Designing a minibinder for a Halomarina nuclear transport factor 2 family protein

The target is a nuclear transport factor 2 family protein from Halomarina.

Target sequence: MSSTTTRSNVELVETLYDAFADGDMERMMAGWATDIEWVAVAGGPYGGTYTGPQAVAEGVIQPLAEDWREFGLVEKAFLDAGDTVVVTGTVDATAADSGETIEASFAHVLTVEDGRVTRFVEYADSHLLRQAL

Starting minibinder sequence: HEEEEEEEEERRRRRIRMGPEFWESVLEVLVADLFDQGWTPEEAIEDLTEEFGEAYAEEIRRAVERVLRRR

Predicted structure:
Amino acid sequence: MSSTTTRSNVELVETLYDAFADGDMERMMAGWATDIEWVAVAGGPYGGTYTGPQAVAEGVIQPLAEDWREFGLVEKAFLDAGDTVVVTGTVDATAADSGETIEASFAHVLTVEDGRVTRFVEYADSHLLRQAL
Amino acid sequence: HEEEEEEEEERRRRRIRMGPEFWESVLEVLVADLFDQGWTPEEAIEDLTEEFGEAYAEEIRRAVERVLRRR
């Protein structure tokens, strides 16, 4: 009996955000397709399109880890749109150099195929993110 | 019940501490993937250092060592 094929896409995405909240990047990145396309918000500090986990690590995760002392995604809501899951919430983070804390609204639009995230698009308050850095 | 719900809400509000330990965990994932593809430790170090820059070479070497010790 296979129960994993009955789990909804929204439940999968919830587990990835729980993994992130635990700092479990192995578990989070295991949910990404090998050709995941990651679109970071234009105008933000990491704006661009990145393909694959290594490019995302270089273009987004590495600078995120350098720029922020603490980083959280809070007040999350998960919206089920079938193959698409929308996550909304607030970035609650403290910049490493300035010590400034920000609360920036975000929305993430994730496409899920065959139990893996194939596309991630970030919408966020890019002004607040850049202002703290 | 109530206790379980409260613990889950605290987890959902938790901020993670960024820093060398967090970044090394990400590097370990990338290293493991390269090893699964048949790369040698030296090849992985060279590739990742070229991608992330010489400033991260020590962190990359540590990640390679940690993955090797686990295998």

All structures and binding effects described here are inferred by computation, and none has been observed experimentally.

Q: The starting binder is our first reference. A candidate replaces R to K at position 14 and F to W at position 52. The binder's loop residue R14 grazes target G72, while its F52, in the third helix, rests against target A57, E58 and Q62. Please excuse the basic question, but what does this pair do to predicted affinity?

A: Reduces it, so the reference stays. No reliable bound arrangement emerges. Tryptophan may be too bulky here, though the lysine could also contribute.

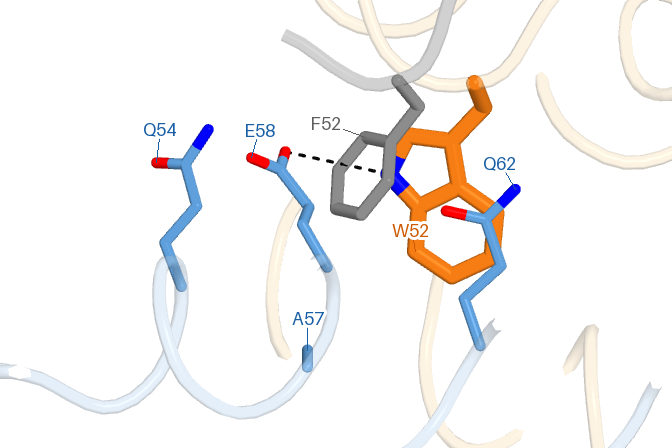
F to W at position 52 beside target Q54, A57, E58 and Q62, with the old side chain gray, the new one orange and target residues blue. These views use one predicted model apiece and draw its polar contacts as dashes; the text counts only contacts that most of the models share.

Q: Take I to R at position 16 and F to P at position 22. Binder I16, in the loop, touches target F20, A21 and G23 and shares a backbone hydrogen bond with target F71. Binder F22, in the second helix, lies against target M25, I61 and A65. Weaker or stronger, by prediction?

A: Much weaker, with no dependable placement on the target. Arginine brings charge to a nonpolar patch, and proline removes an aromatic ring while constraining the backbone. Either could be responsible.

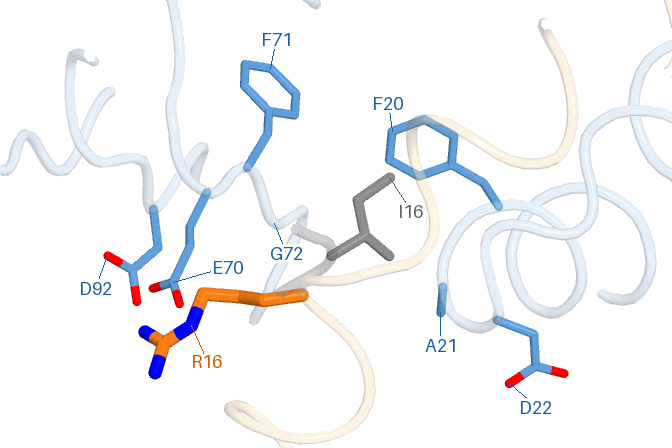
I to R at position 16, overlaid on the reference's pose, near target F20, A21, D22 and F71.

Q: This candidate combines F to W at position 52 with Y to F at position 56. Binder F52 contacts target A57, E58 and Q62. Binder Y56, in the fourth helix, touches target Q62 and E66 and hydrogen-bonds to the latter. Say what the pair does to the modelled interaction.

A: It loosens the interaction greatly, leaving the pose uncertain. Phenylalanine lacks tyrosine's hydrogen-bonding hydroxyl. Both candidates with tryptophan at 52 fare poorly, which casts suspicion on it without isolating it.

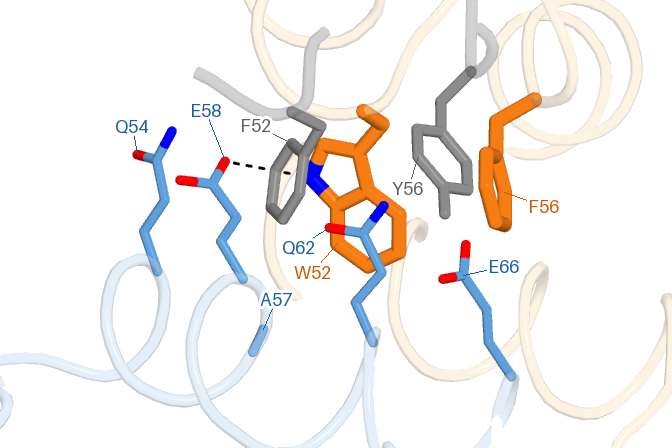
F to W at position 52 and Y to F at position 56, with target A57, E58, Q62 and E66.

Q: Consider R to L at position 12 and M to L at position 18. Binder R12, in the first helix, brushes target K76. Binder M18, in the loop, nestles among target L64, A65, W68, R69, E70 and F71, with a backbone hydrogen bond to R69. What do these replacements do to predicted affinity?

A: They raise it, and this candidate becomes the reference. Binder L18 keeps the backbone bond and packs against target L64, A65, W68 and F71, while binder L12 skims target V74. Leucine may fit the nonpolar pocket more neatly, or removing a positive charge near target K76 may help.

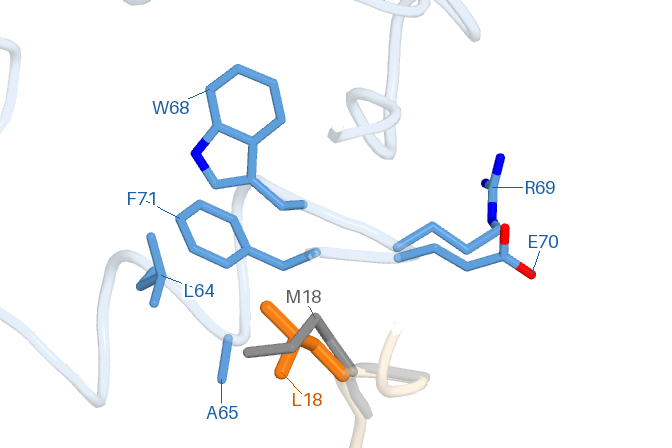
M to L at position 18 among target L64, A65, W68, R69, E70 and F71.

Q: In the third helix, binder D47 hydrogen-bonds to target Q54, and binder E51 lies against the like-charged target E58. Weaker or stronger in the model: the binder with D to N at position 47 and E to D at position 51?

A: Neither, so the reference stays. Binder N47 and D51 both hydrogen-bond to target Q54, and binder F52 picks up contact with target Q62. The like charges remain close, so the chemistry probably changes too little to matter.

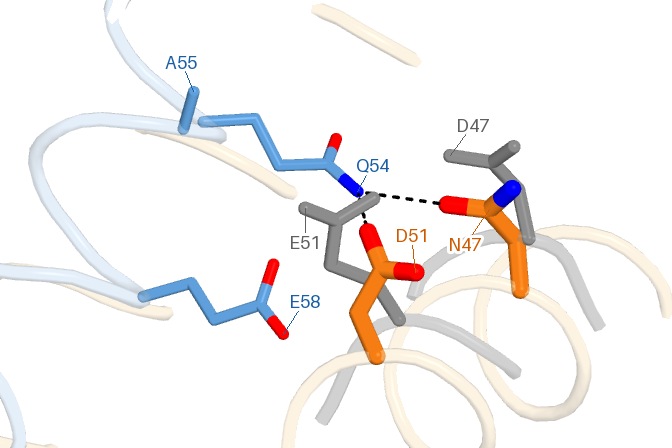
D to N at position 47 and E to D at position 51, near target Q54, A55 and E58.

Q: Now take L to D at position 18, V to Y at position 29 and E to K at position 51. Binder L18 fills the pocket by target W68, V29 in its second helix meets target E26 and M29, and its E51 adjoins target E58. Say what these do to the predicted interaction.

A: They loosen it severely, and no convincing complex forms. Burying aspartate in a nonpolar pocket is probably costly, and tyrosine may crowd valine's site. Any benefit from placing lysine near target E58 is hidden.

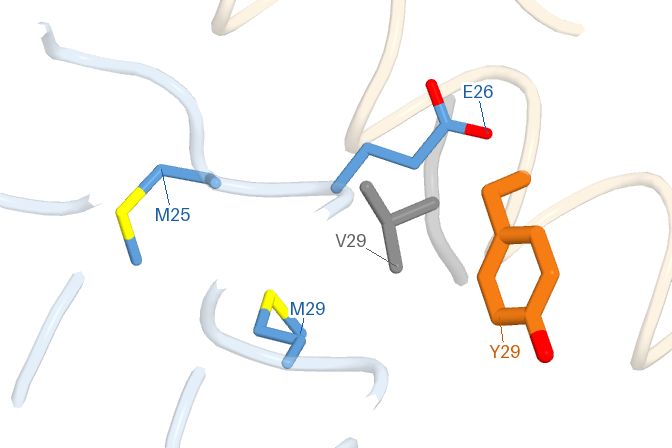
V to Y at position 29, overlaid on the reference's pose, near target M25, E26 and M29.

Q: Binder W23, in the second helix, leans on target A57, I61 and Q62. What does W to N at position 23, alone, do to expected affinity?

A: Reduces it sharply, and the binder has no well-defined pose. Small, polar asparagine probably cannot supply the nonpolar cover that target I61 favors.

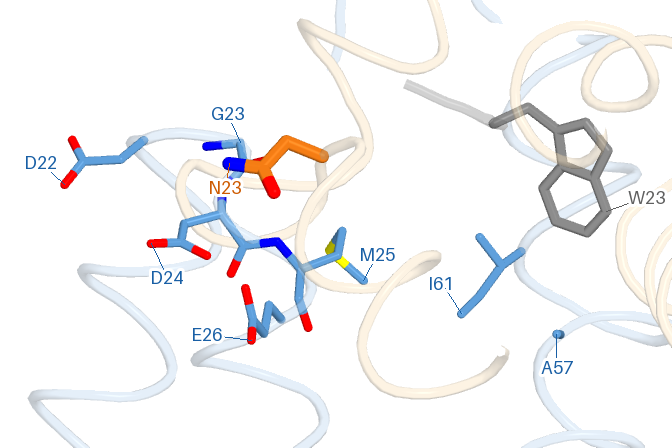
W to N at position 23, overlaid on the reference's pose, with target M25, E26, A57 and I61.

Q: Binder I16 sits against target F20, A21 and G23, and binder V29 against target E26 and M29. Weaker or stronger, as computed: the binder with I to H at position 16 and V to W at position 29?

A: Far weaker, with no trustworthy placement. Both replacements put rings where branched aliphatic side chains were. Histidine's polarity or tryptophan's bulk could explain the loss.

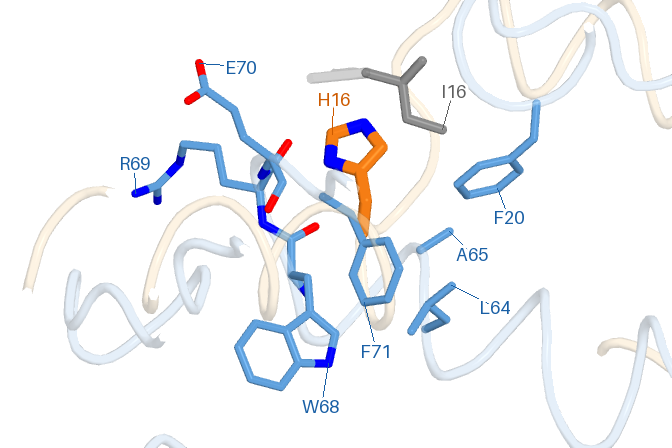
I to H at position 16, overlaid on the reference's pose, with target F20, L64, W68 and F71.

Q: A candidate carries L to I at position 18, D to S at position 36 and I to V at position 60. Binder L18 touches target L64, A65, W68 and F71, while its helical residues D36 and I60 make no lasting target contact. Say what happens to the modelled interaction.

A: It loosens greatly, and the pose becomes uncertain. Isoleucine branches closer to the backbone than leucine and may fit the pocket poorly, though the other replacements could disturb the binder's own fold.

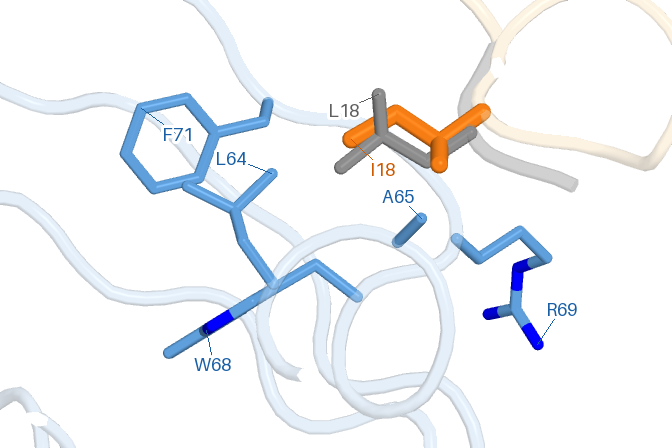
L to I at position 18 beside target L64, A65, W68, R69 and F71.

Q: Binder R15, in the loop, lies along target E70, F71, G72 and D92, forms salt bridges with both acids and hydrogen-bonds to target T94. Binder L18 occupies its pocket, and L30 in the second helix touches target P53 and Q54. What do R to N at position 15, L to A at position 18 and L to M at position 30 do to predicted affinity?

A: They reduce it heavily, leaving no credible bound arrangement. Asparagine cannot form salt bridges, and alanine fills little of the pocket. Methionine's effect cannot be separated from theirs.

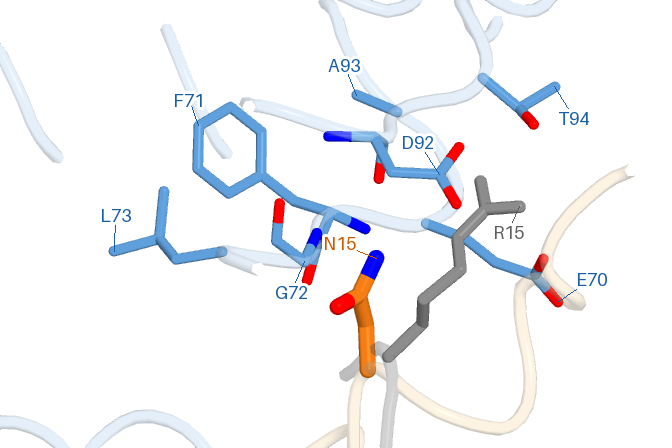
R to N at position 15, overlaid on the reference's pose, near target E70, F71, D92 and T94.

Q: Binder R15 pairs with target E70 and D92. Weaker or stronger, by prediction: the binder with only R to Y at position 15?

A: Much weaker, with no settled pose. Tyrosine is large and can hydrogen-bond but is uncharged, suggesting that this acidic patch depends on arginine's positive charge and reach.

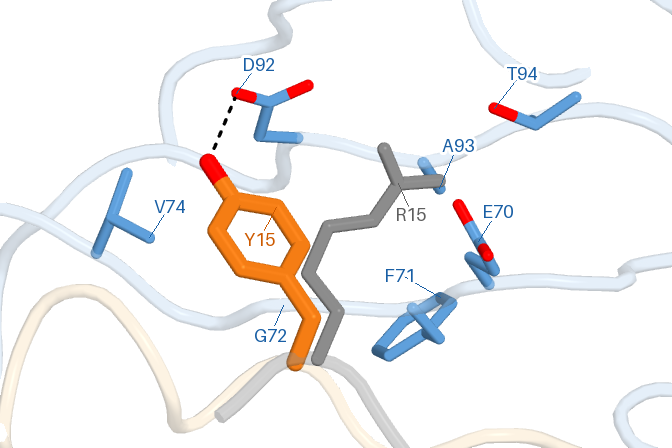
R to Y at position 15 beside target E70, G72, D92 and T94.

Q: Take E to V at position 8, I to A at position 16 and F to I at position 22. Binder E8, in the first helix, has no persistent target contact. Binder I16 touches target F20, A21 and G23, and binder F22 touches target M25, I61 and A65. Say what these do to the computed interaction.

A: They loosen it drastically, and no reliable complex appears. Two interface side chains shrink together, so lost nonpolar packing is a likely cause.

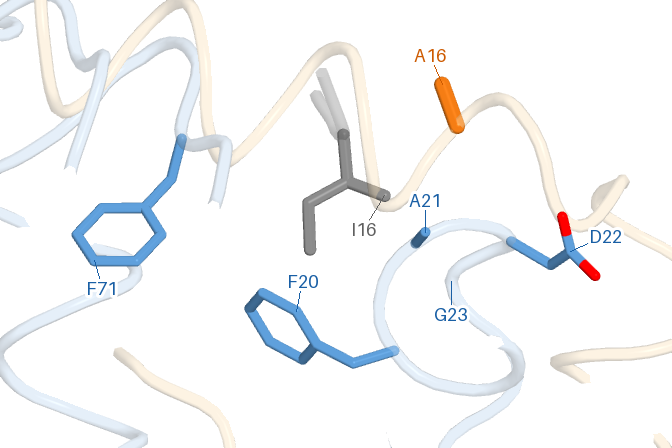
I to A at position 16, overlaid on the reference's pose, near target F20, A21, G23 and F71.

Q: In the current reference, binder R14 only grazes target A21. What does R to Y at position 14 do to predicted affinity?

A: Reduces it greatly, even though binder Y14 now packs against target V74. The contacts do not explain this loss, but they show that a new contact need not mean an improvement.

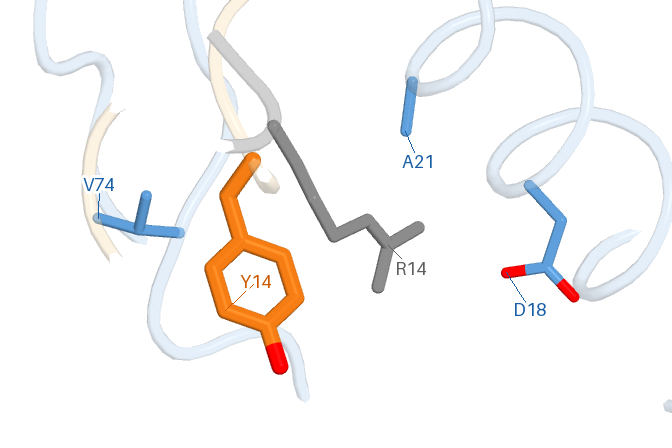
R to Y at position 14 with target D18, A21 and V74.

Q: Consider E to D at position 8, I to N at position 16 and L to M at position 18. Binder E8 stays clear of the target, while its I16 and L18 lie by target F20 and W68, respectively. Is modelled binding weaker or stronger?

A: Far weaker, with no dependable pose. Methionine at 18 is accommodated in the starting binder, so suspicion falls mainly on polar asparagine at the nonpolar site of position 16.

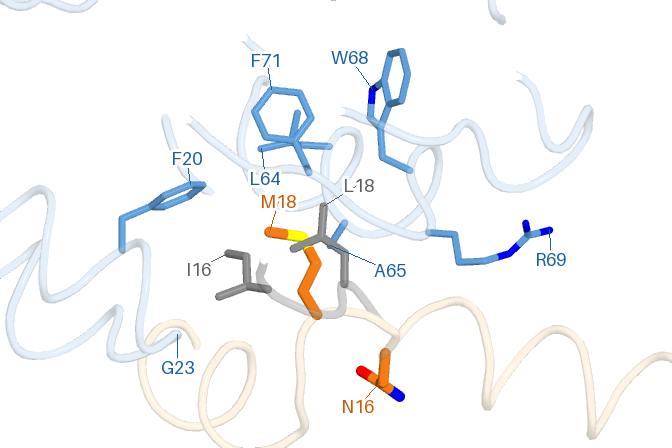
I to N at position 16 and L to M at position 18, with target F20, L64, W68 and F71.

Q: Binder W23 contacts target A57, I61 and Q62. Say what W to M at position 23 does to the predicted interaction.

A: It tightens the interaction, and this candidate becomes the reference. Binder M23 touches target I61, Q62 and A65, while binder F52 gains packing and a backbone hydrogen bond with target Q62. Unlike asparagine, methionine preserves nonpolar cover, and its slim, flexible chain may let the helices settle closer than tryptophan allows.

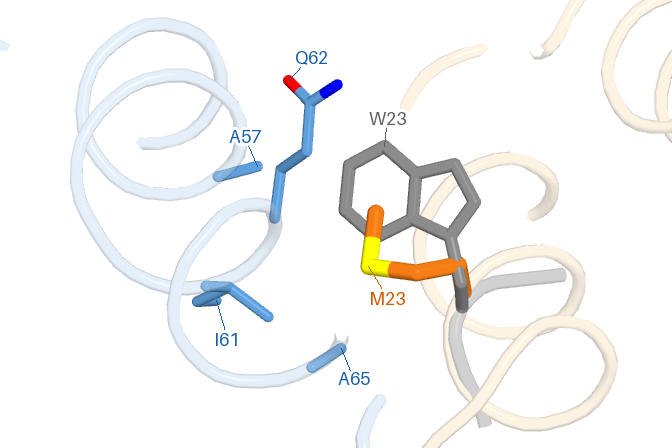
W to M at position 23 beside target A57, I61, Q62 and A65.

Q: Binder L34, in the second helix, just brushes target Q54. What does L to M at position 34 do to expected affinity?

A: Leaves it about the same, and the reference stays. Binder M34 makes no lasting target contact, so that light touch probably contributes little.

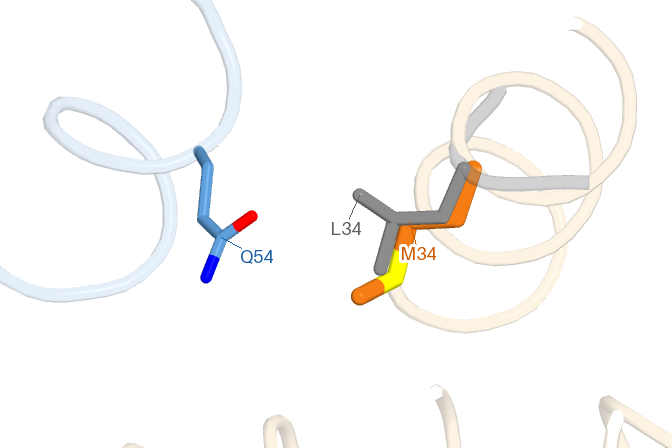
L to M at position 34 near target Q54.

Q: Binder E3 in the opening loop, E8 in the first helix and E59 in the fourth all lack steady target contacts. Weaker or stronger, by prediction: the binder with E to S at position 3, E to H at position 8 and E to L at position 59?

A: Stronger, and all three replacements enter the reference. The new residues also lack steady target contacts, so contacts cannot explain the gain. Shedding negative charge may ease the approach to an acidic target or stabilize the binder's fold.

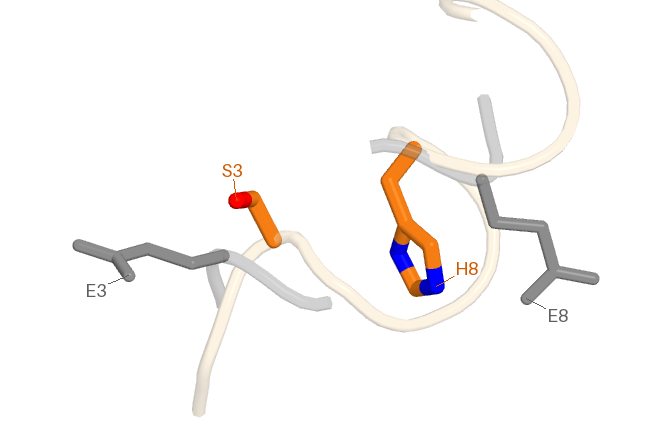
E to S at position 3 and E to H at position 8, with no target residue close enough to be drawn.

Q: Take R to Q at position 13, L to A at position 18 and F to I at position 22. Binder R13, in the first helix, skims target V74. Binder L18 meets target L64, A65, W68 and F71, and binder F22 meets target M25, I61 and A65. Say what happens to the modelled interaction.

A: It loosens greatly, so the reference stays. Binder Q13 loses its light contact, A18 keeps its backbone bond but packs only against target A65 and W68, and I22 reaches only target M25. Binder R15 loses hydrogen bonds to target D92 and T94, and binder I16 leaves target A21. New contacts from binder G19 to the backbone of target A65 and from binder S25 to target M25 apparently cannot offset the thinner packing.

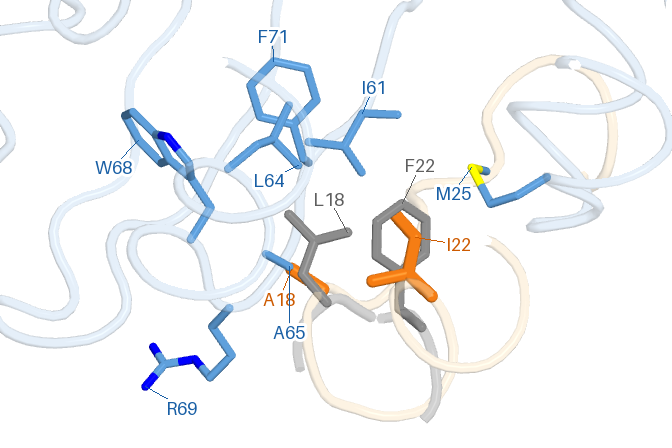
L to A at position 18 and F to I at position 22, with target M25, I61, L64, W68 and F71.

The best design overall carries S3, H8, L12, L18, M23 and L59. It is predicted to bind far better than the starting binder, with a confidently modelled interface.

Its sequence: HESEEEEHEERLRRRIRLGPEFMESVLEVLVADLFDQGWTPEEAIEDLTEEFGEAYAELIRRAVERVLRRR

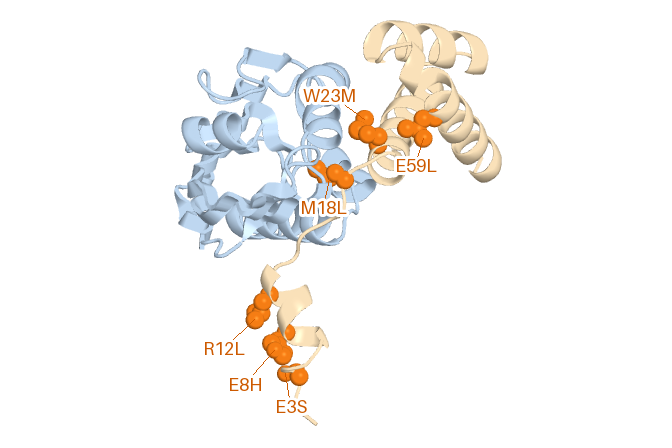
The whole final complex, with the target pale blue, the binder pale orange and side chains that differ from the start as orange spheres.

For this target, the predictions favor a binder loop with arginine at 15 against target E70 and D92, isoleucine at 16 against target F20 and A21, and leucine at 18 in the pocket of target L64, A65, W68 and F71. Backbone hydrogen bonds to target F71 and R69 anchor that loop.

They also favor a nonpolar second helix, with binder F22, M23, V26, V29 and L30 covering the surface from target M25 and M29 to P53, I61 and A65. Binder F52 and Y56 add aromatic packing around target Q62, and polar side chains at 47 and 51 hydrogen-bond to target Q54. Fewer glutamates away from the interface may help.

The clearest replacements to avoid, each computed alone, are tyrosine at 14 or 15 and asparagine at 23. Polar or undersized residues at 16 and 18, loss of the ring at 22, and larger rings at 29 or 52 also look unfavorable, though that evidence comes only from combined replacements.